# Antibody recognition of biotinylated protein TB7.3

The surface considered here, on biotinylated protein TB7.3 from Mycobacterium tuberculosis, is built of strands and loops in which acidic side chains lie beside aliphatic patches. An antibody Fv covers it with both chains.

Target sequence: AEDVRAEIVASVLEVVVNEGDQIDKGDVVVLLESMKMEIPVLAEAAGTVSKVAVSVGDVIQAGDLIAVIS

Starting antibody: VH: EVQLVQSGAEVKKPGASVKVSCKASGYRFAFYKMHWVRQAPGQGLEWIGYIMPYSGGTTYARKFQGRVTMTADTSTSTVYMELSSLRSEDTAVYYCARGDYRLNRAFAYWGQGTLVTVSS VL: DVQVTQSPSSLSASVGDRVTITCRSSQSLTNDFGKKSLSWYLHKPGKAPQLLIYEASNRASGVPDRFSGSGSGTDFTLTISSLQPEDFATYYCQQGYSSPFTFGQGTKVEIK

Predicted complex (target, then binder):
């Protein structure tokens, strides 16, 4: 399983996946905004999205869980 | 509001290459896979592959591996599909189509199609 | 690779008829969350394919409710409850479970 976690303070602009989705390595999971830049967060392995822990509009901190890919 | 607009028809000789473009608008281009599908005369739909524009990552059907190259230009929201070493059987209408995980990889948005004719 | 096979290859029907087309996959298209990666398209010459049904049974936006999809596992069905003149076309199923994302060979629905 892969925990997808924030690496910086950001707000969530878009959640691209739903729980139950099958995704490939390099697919976009969420789009974040930090320092006025849009930053996509990518899956590092293929799998099924077992959890989405964020919603559009959330402000998240480094280390916060975004999603789990199993 | 999502639109995919493809380049115009092409006539090519066997052995040449063709590069078909697909310009996207109405969504965040870089973050959705773009697929290519073709239909030869009298045949069904055939999946060719996809590109993920943000990363440039591609996956191609085995039949096309080694002959197809897909690229994306995020500054113009355009993907390109280049098919080399053309043969008469490559005569087809080529479509771009946007993938969407929320539709479980169904294709709701298609380009208008580009006819590529390969004749001696 | 996952294969999908349609039946019949063609059929003749009249306006108002109920039409059923089947699609069979070489392996289950249902994931651990119950999502069914099977879609249906309508295709007319000179036009782009049009998505009708996704996830086996969900109608795409703007698709009339005479179109319905059903099925699970390896066996899927598209039904047109009352065929209209604009429905004479070729229909394709497509699996989205794993690449290559294969299409069925097509079912041509012709006017009788």

All structures and outcomes below come from prediction, not from measurement. Numbering is sequential along each chain and follows no antibody scheme. Antibody residues are marked heavy or light, and each design is made from the running best, initially the starting antibody.

## 1. Heavy Arg28→Trp/Tyr32→Arg/Arg102→Trp

As modeled, these mutations greatly impair binding. All three original residues engage target Glu14: the arginines by salt bridges, the tyrosine by a hydrogen bond. Heavy Arg28 also pairs with target Glu38. Dismantling this network may be responsible, but the mutant cannot be placed reliably, so its contacts are unknown.

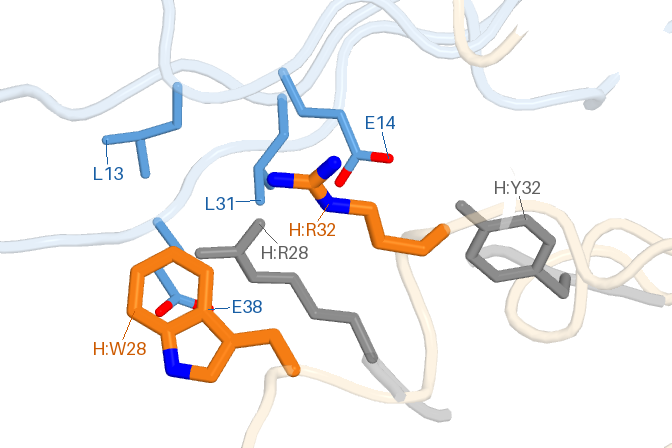
Heavy Arg28→Trp/Tyr32→Arg near target Glu14 and Glu38, with old side chains gray, new ones orange and target residues blue. Only one of the repeated predictions is pictured each time, with dashes for its possible hydrogen bonds; the discussion ignores those that don't recur across predictions.

## 2. Heavy Arg28→Phe/Lys33→Tyr/Arg105→Leu

This set is predicted to be strongly affinity-reducing. It removes the salt bridges from heavy Arg28 to target Glu14 and Glu38, heavy Lys33 to target Asp24 and Asp27, and heavy Arg105 to target Asp24. No trustworthy binding geometry emerges, plausibly because neutral side chains leave these acids without countercharges.

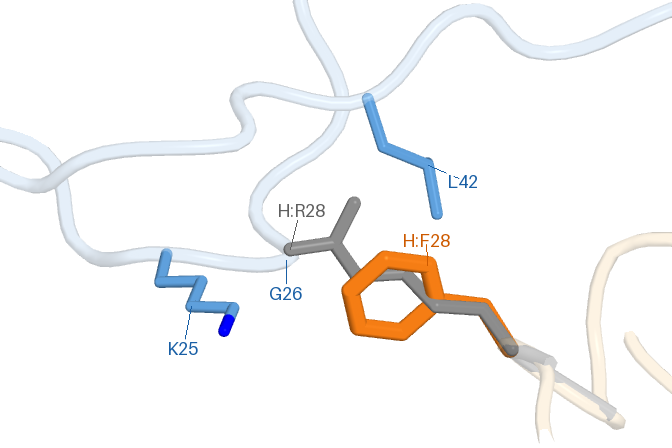
Heavy Arg28→Phe, with the old binder overlaid on the new pose and target Lys25, Gly26 and Leu42 shown.

## 3. Heavy Arg102→Met

In this binder, the mutation is an essentially neutral change for computed binding. The salt bridge to target Glu14 disappears, and methionine only grazes target Asn18. Heavy Tyr101 trades contacts with target Ile23 and Asp27 for target Val15, which may compensate. The mutation is not kept.

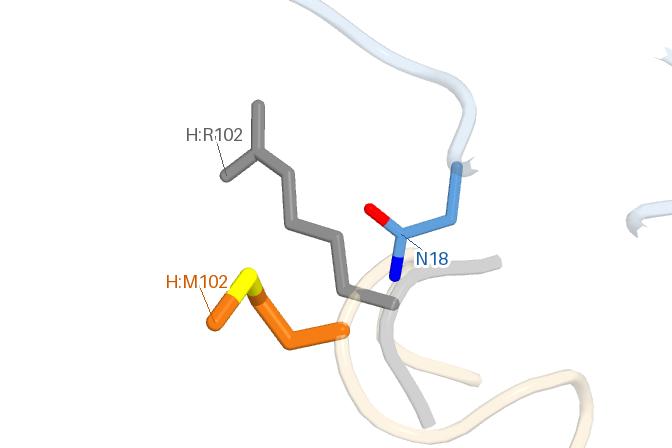
Heavy Arg102→Met near target Asn18, with the old binder overlaid on the new pose.

## 4. Light Tyr97→Trp

Introduced into the running best, this mutation produces a predicted gain in binding. The CDR-L3 tyrosine only brushes target Gln22, and tryptophan makes no persistent target contact in this model, so the contacts do not explain the gain. Light Trp97 is carried forward.

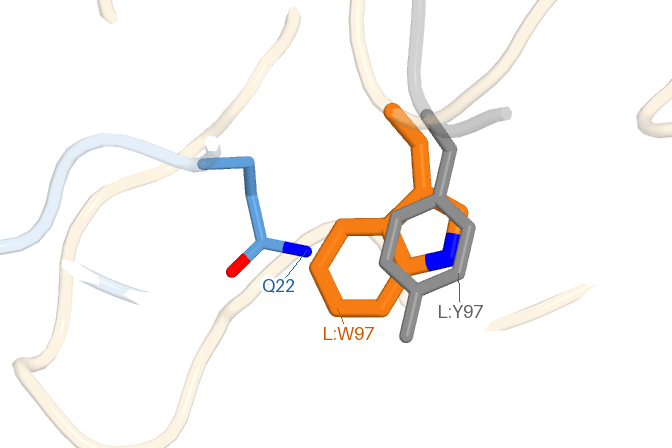
Light Tyr97→Trp with target Gln22.

## 5. Heavy Tyr54→Trp/Tyr101→Met and light Asn31→Gln

The computed effect on binding is negative. Heavy Trp54 leaves target Pro40 and spreads across target Gly26, Asp27, Val28 and Leu42. Heavy Met101 retains target Ile23 but loses the tyrosine's hydrogen bond to target Asp27. Light Gln31 bonds to target Gln22 instead of the Gly20 backbone. The new contacts apparently fail to repay the old, though no single mutation can be blamed.

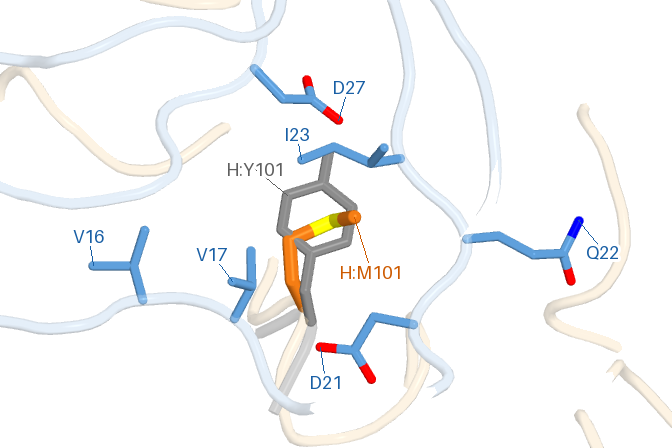
Heavy Tyr101→Met with target Asp21, Ile23 and Asp27.

## 6. Heavy Tyr54→Ile/Tyr101→Arg/Arg102→Pro

With these mutations, the running best is expected to be outperformed. Heavy Arg101 exchanges the tyrosine's contacts for a salt bridge to target Asp21 and a hydrogen bond to the target Val16 backbone. Heavy Pro102 gives up target Glu14 but still rests on Val16, while heavy Leu103 gains packing against target Val17 and Asp21. Heavy Ile54 covers target Val28, Pro40 and Leu42.

Moving the positive charge along CDR-H3 may seat the loop better, although the contributions cannot be separated. All three mutations are kept.

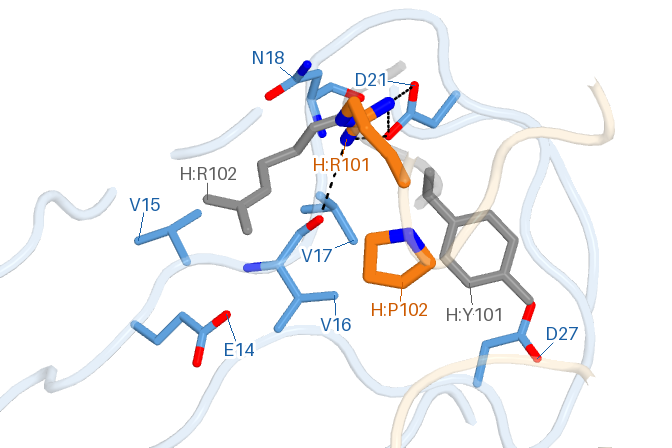
Heavy Tyr101→Arg/Arg102→Pro with target Glu14, Val16 and Asp21.

## 7. Heavy Ser55→Thr/Gly57→Glu/Leu103→Met

In the model, this combination appears to enhance binding. Heavy Met103 keeps leucine's contacts with target Val17, Asp21 and Ile23, and reaches Val16 in place of Asp27. Heavy Thr55 only skims the target, and heavy Glu57 makes no lasting contact. Flexible methionine may fit the aliphatic patch better, but it is not tested alone. This design becomes the running best.

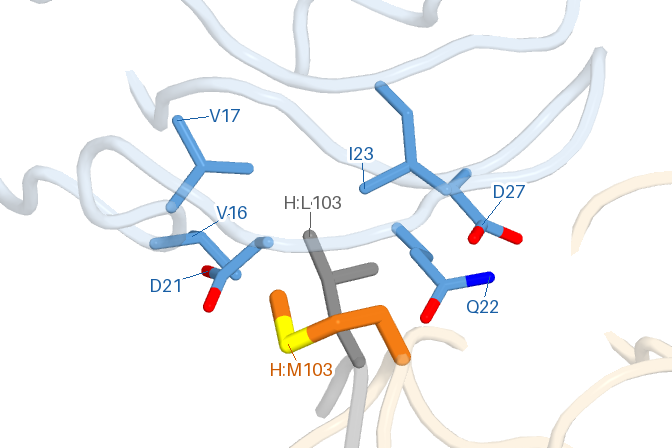
Heavy Leu103→Met with target Val16, Val17, Asp21 and Ile23.

## 8. Heavy Arg101→Asn and light Phe33→Val/Trp97→Thr

The prediction classes this set as strongly affinity-reducing. Heavy Asn101 loses arginine's links to target Asp21 and Val16. Light Val33 retains target Gly20 but not Thr48 or Ser50, and light Thr97 scarcely reaches target Gln22, against which tryptophan lies in the running best. The shorter side chains probably cannot span these gaps.

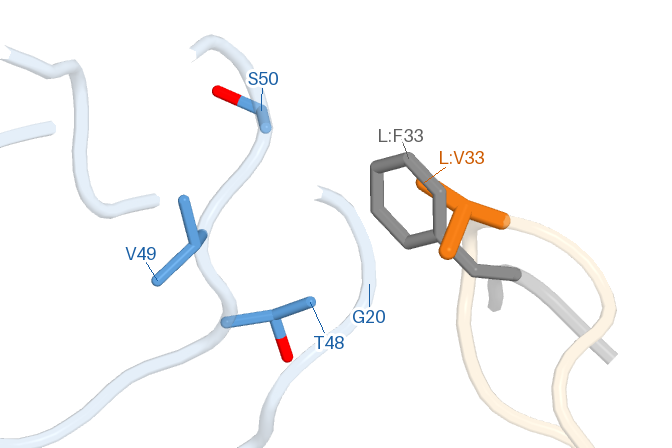
Light Phe33→Val with target Gly20, Thr48 and Ser50.

## 9. Heavy Arg28→Tyr/Pro102→Thr/Met103→His

Together these are a large setback for predicted binding. Heavy Tyr28 lies against target Glu14 and Glu38 without balancing their charge, and heavy His103 abandons the aliphatic patch. Heavy Thr102 gains a hydrogen bond to target Asp21, seemingly too little to offset those losses.

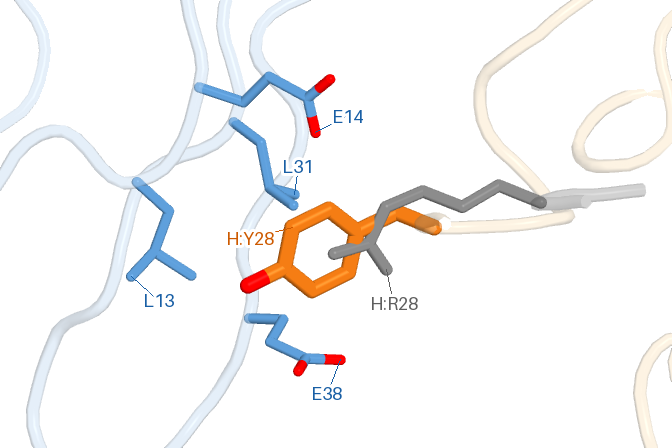
Heavy Arg28→Tyr with target Glu14, Leu31 and Glu38.

## 10. Heavy Arg28→Thr/Met103→Pro and light Asp32→Ser

These mutations produce a large loss in modeled binding. Heavy Thr28 forfeits the salt bridges to target Glu14 and Glu38. Heavy Pro103 holds target Val16 and Ile23 but releases Val17 and Asp21. Light position 32 has no stable contact before or after, so lost charge pairing and reduced packing are the likelier causes.

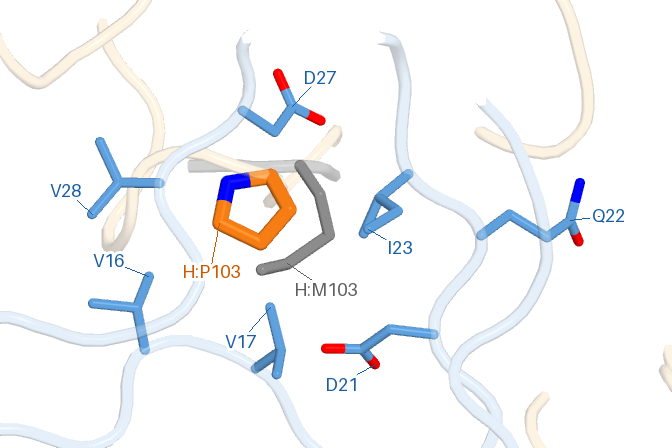
Heavy Met103→Pro with target Val16, Val17, Asp21 and Ile23.

## 11. Heavy Met52→Arg/Pro102→Tyr/Arg105→Gln

The predicted effect on binding is strongly negative. Heavy Arg52 pairs with target Asp24 and Asp27, and heavy Tyr102 bonds to the target backbone at Val15 and Val16. However, heavy Gln105 loses the salt bridge to target Asp24, and heavy Lys33 loses that to target Asp27. The new arginine may merely compete for acids that already had partners.

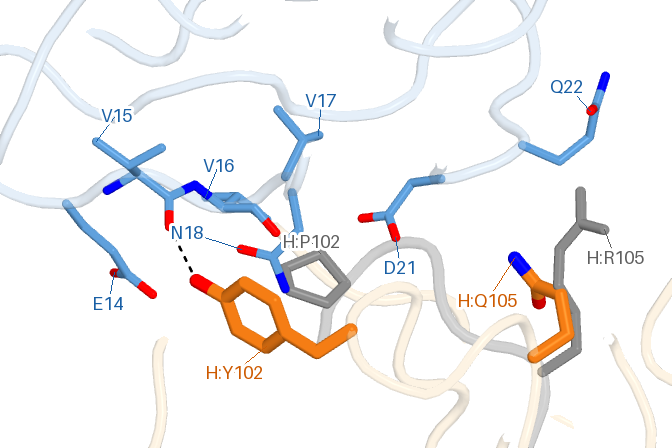
Heavy Pro102→Tyr/Arg105→Gln near target Val15, Val16 and Gln22, with the old binder overlaid on the new pose.

## 12. Light Asn31→His

With this mutation, the running best is expected to be roughly matched as a binder. Asparagine's hydrogen bond to the target Gly20 backbone gives way to a hydrogen bond and packing with target Gln22, apparently an even exchange. Light Asn31 stays.

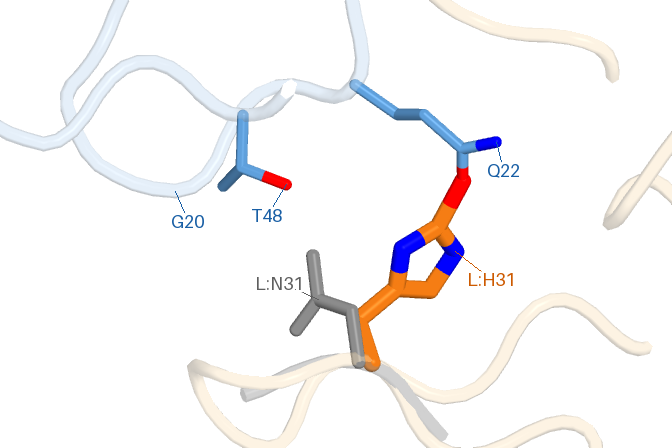
Light Asn31→His with target Gly20 and Gln22.

## 13. Light Asn31→Leu

Modeled at the same position, leucine appears to impair binding. Like histidine, it lies against target Gln22, but its side chain cannot replace the lost hydrogen bond. The comparison suggests that this CDR-L1 site needs a polar group more than it needs a particular partner.

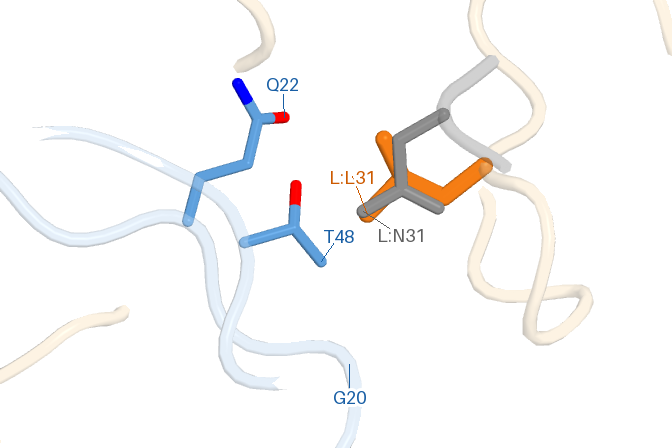
Light Asn31→Leu with target Gly20 and Gln22.

## 14. Heavy Thr55→Ser/Met103→Pro and light Trp97→Leu

This set is computed to be about affinity-neutral and is not adopted. Heavy Pro103 preserves packing with target Val17, Asp21 and Ile23, heavy Ser55 meets target Gly26, and light Leu97 largely withdraws from target Gln22. Heavy Arg28 loses target Glu38, but added CDR-H2 packing may compensate. Proline can thus be tolerated at heavy 103, which points toward the removal of heavy Arg28 as a liability in design 10.

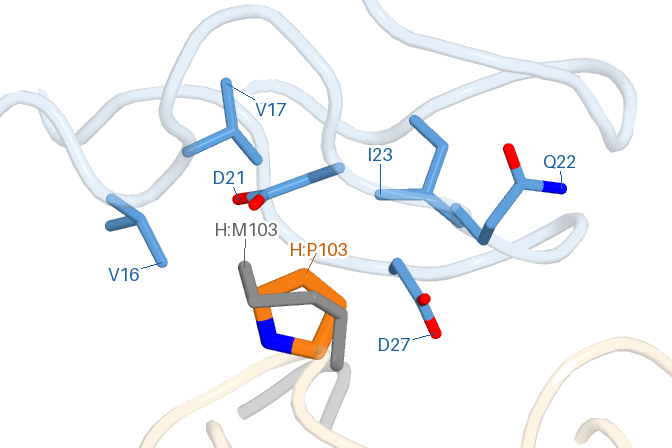
Heavy Met103→Pro with target Val17, Asp21 and Ile23.

## 15. Light Phe33→Gln

On its own, this mutation is a major setback for predicted binding. Phenylalanine covers target Gly20, Thr48 and Ser50, whereas glutamine, like valine in design 8, keeps only Gly20. Some heavy-chain packing also slips. A broad, flat ring seems well suited to this patch of small residues.

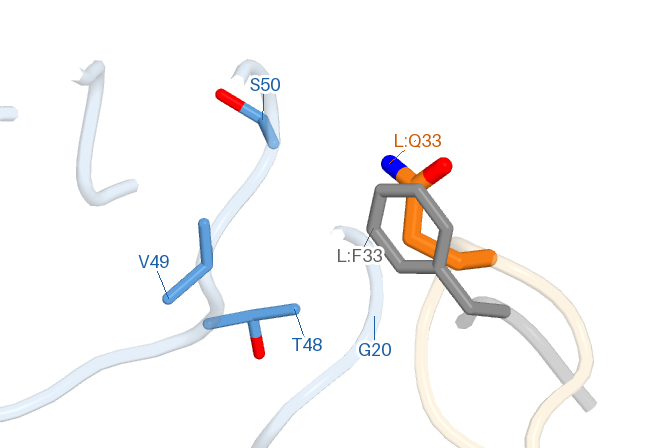
Light Phe33→Gln with target Gly20, Thr48 and Ser50.

## 16. Heavy Arg28→Thr/Arg101→Leu/Met103→Tyr

In the running best, these mutations produce a loss in computed binding. Heavy Tyr103 covers the aliphatic patch and adds hydrogen bonds to target Asn18 and Asp21. Yet the arginines' salt bridges to target Glu14, Glu38 and Asp21 vanish, and the richer local contacts apparently cannot make up for them.

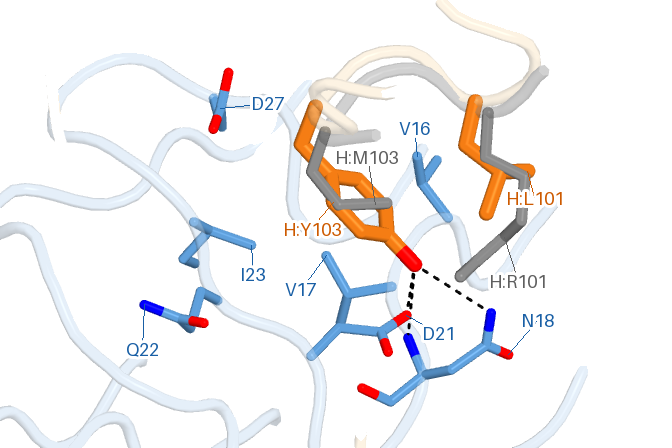
Heavy Arg101→Leu/Met103→Tyr with target Val16, Asn18, Asp21 and Ile23.

## 17. Heavy Arg101→Lys/Met103→Ser and light Trp97→Tyr

The modeled effect on binding is sharply negative. Heavy Lys101 keeps the salt bridge to target Asp21 but bonds to target Asn18 instead of the Val16 backbone. Heavy Ser103 retains only target Ile23. Light Tyr97 still contacts target Gln22, although it reverses the mutation of design 4. Conserving charge seems insufficient when packing is stripped away.

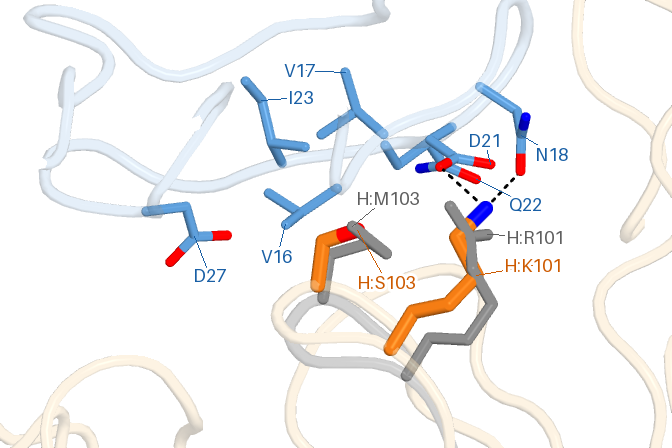
Heavy Arg101→Lys/Met103→Ser with target Val16, Asn18, Asp21 and Ile23.

## The resulting interface

Design 7 is the best overall and is predicted to bind far better than the start. It carries heavy Tyr54→Ile/Ser55→Thr/Gly57→Glu/Tyr101→Arg/Arg102→Pro/Leu103→Met and light Tyr97→Trp.

Final antibody: VH: EVQLVQSGAEVKKPGASVKVSCKASGYRFAFYKMHWVRQAPGQGLEWIGYIMPITGETTYARKFQGRVTMTADTSTSTVYMELSSLRSEDTAVYYCARGDRPMNRAFAYWGQGTLVTVSS VL: DVQVTQSPSSLSASVGDRVTITCRSSQSLTNDFGKKSLSWYLHKPGKAPQLLIYEASNRASGVPDRFSGSGSGTDFTLTISSLQPEDFATYYCQQGWSSPFTFGQGTKVEIK

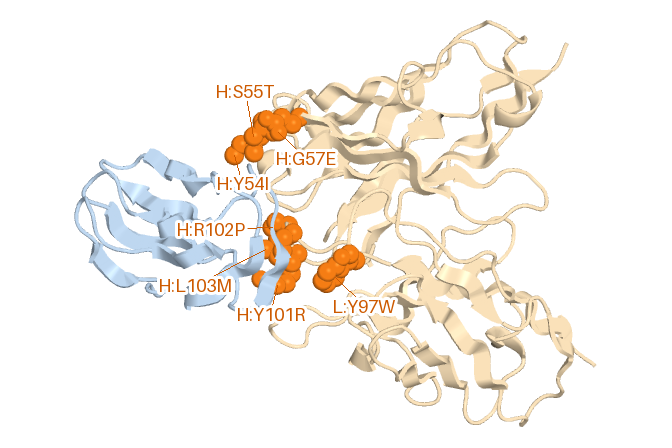
The final complex, with the target pale blue, the binder pale orange and side chains that differ from the start as orange spheres.

The predictions favor positive charges facing the target's acids: heavy Arg28 at target Glu14 and Glu38, heavy Lys33 and Arg105 around target Asp24, and heavy Arg101 and light Lys35 at target Asp21. Between them, they favor nonpolar packing, with heavy Pro102 and Met103 on the patch of target Val16, Val17 and Ile23, and heavy Phe31 and Ile54 around target Pro40. These preferences rest on combined mutations or on contacts alone.

Single mutations support an aromatic ring at light 33, a hydrogen-bonding side chain at light 31, and tryptophan over tyrosine at light 97. The predictions disfavor neutralizing the retained heavy-chain charges, removing the ring at light 33, and pulling heavy 103 off its patch, even when new contacts appear elsewhere.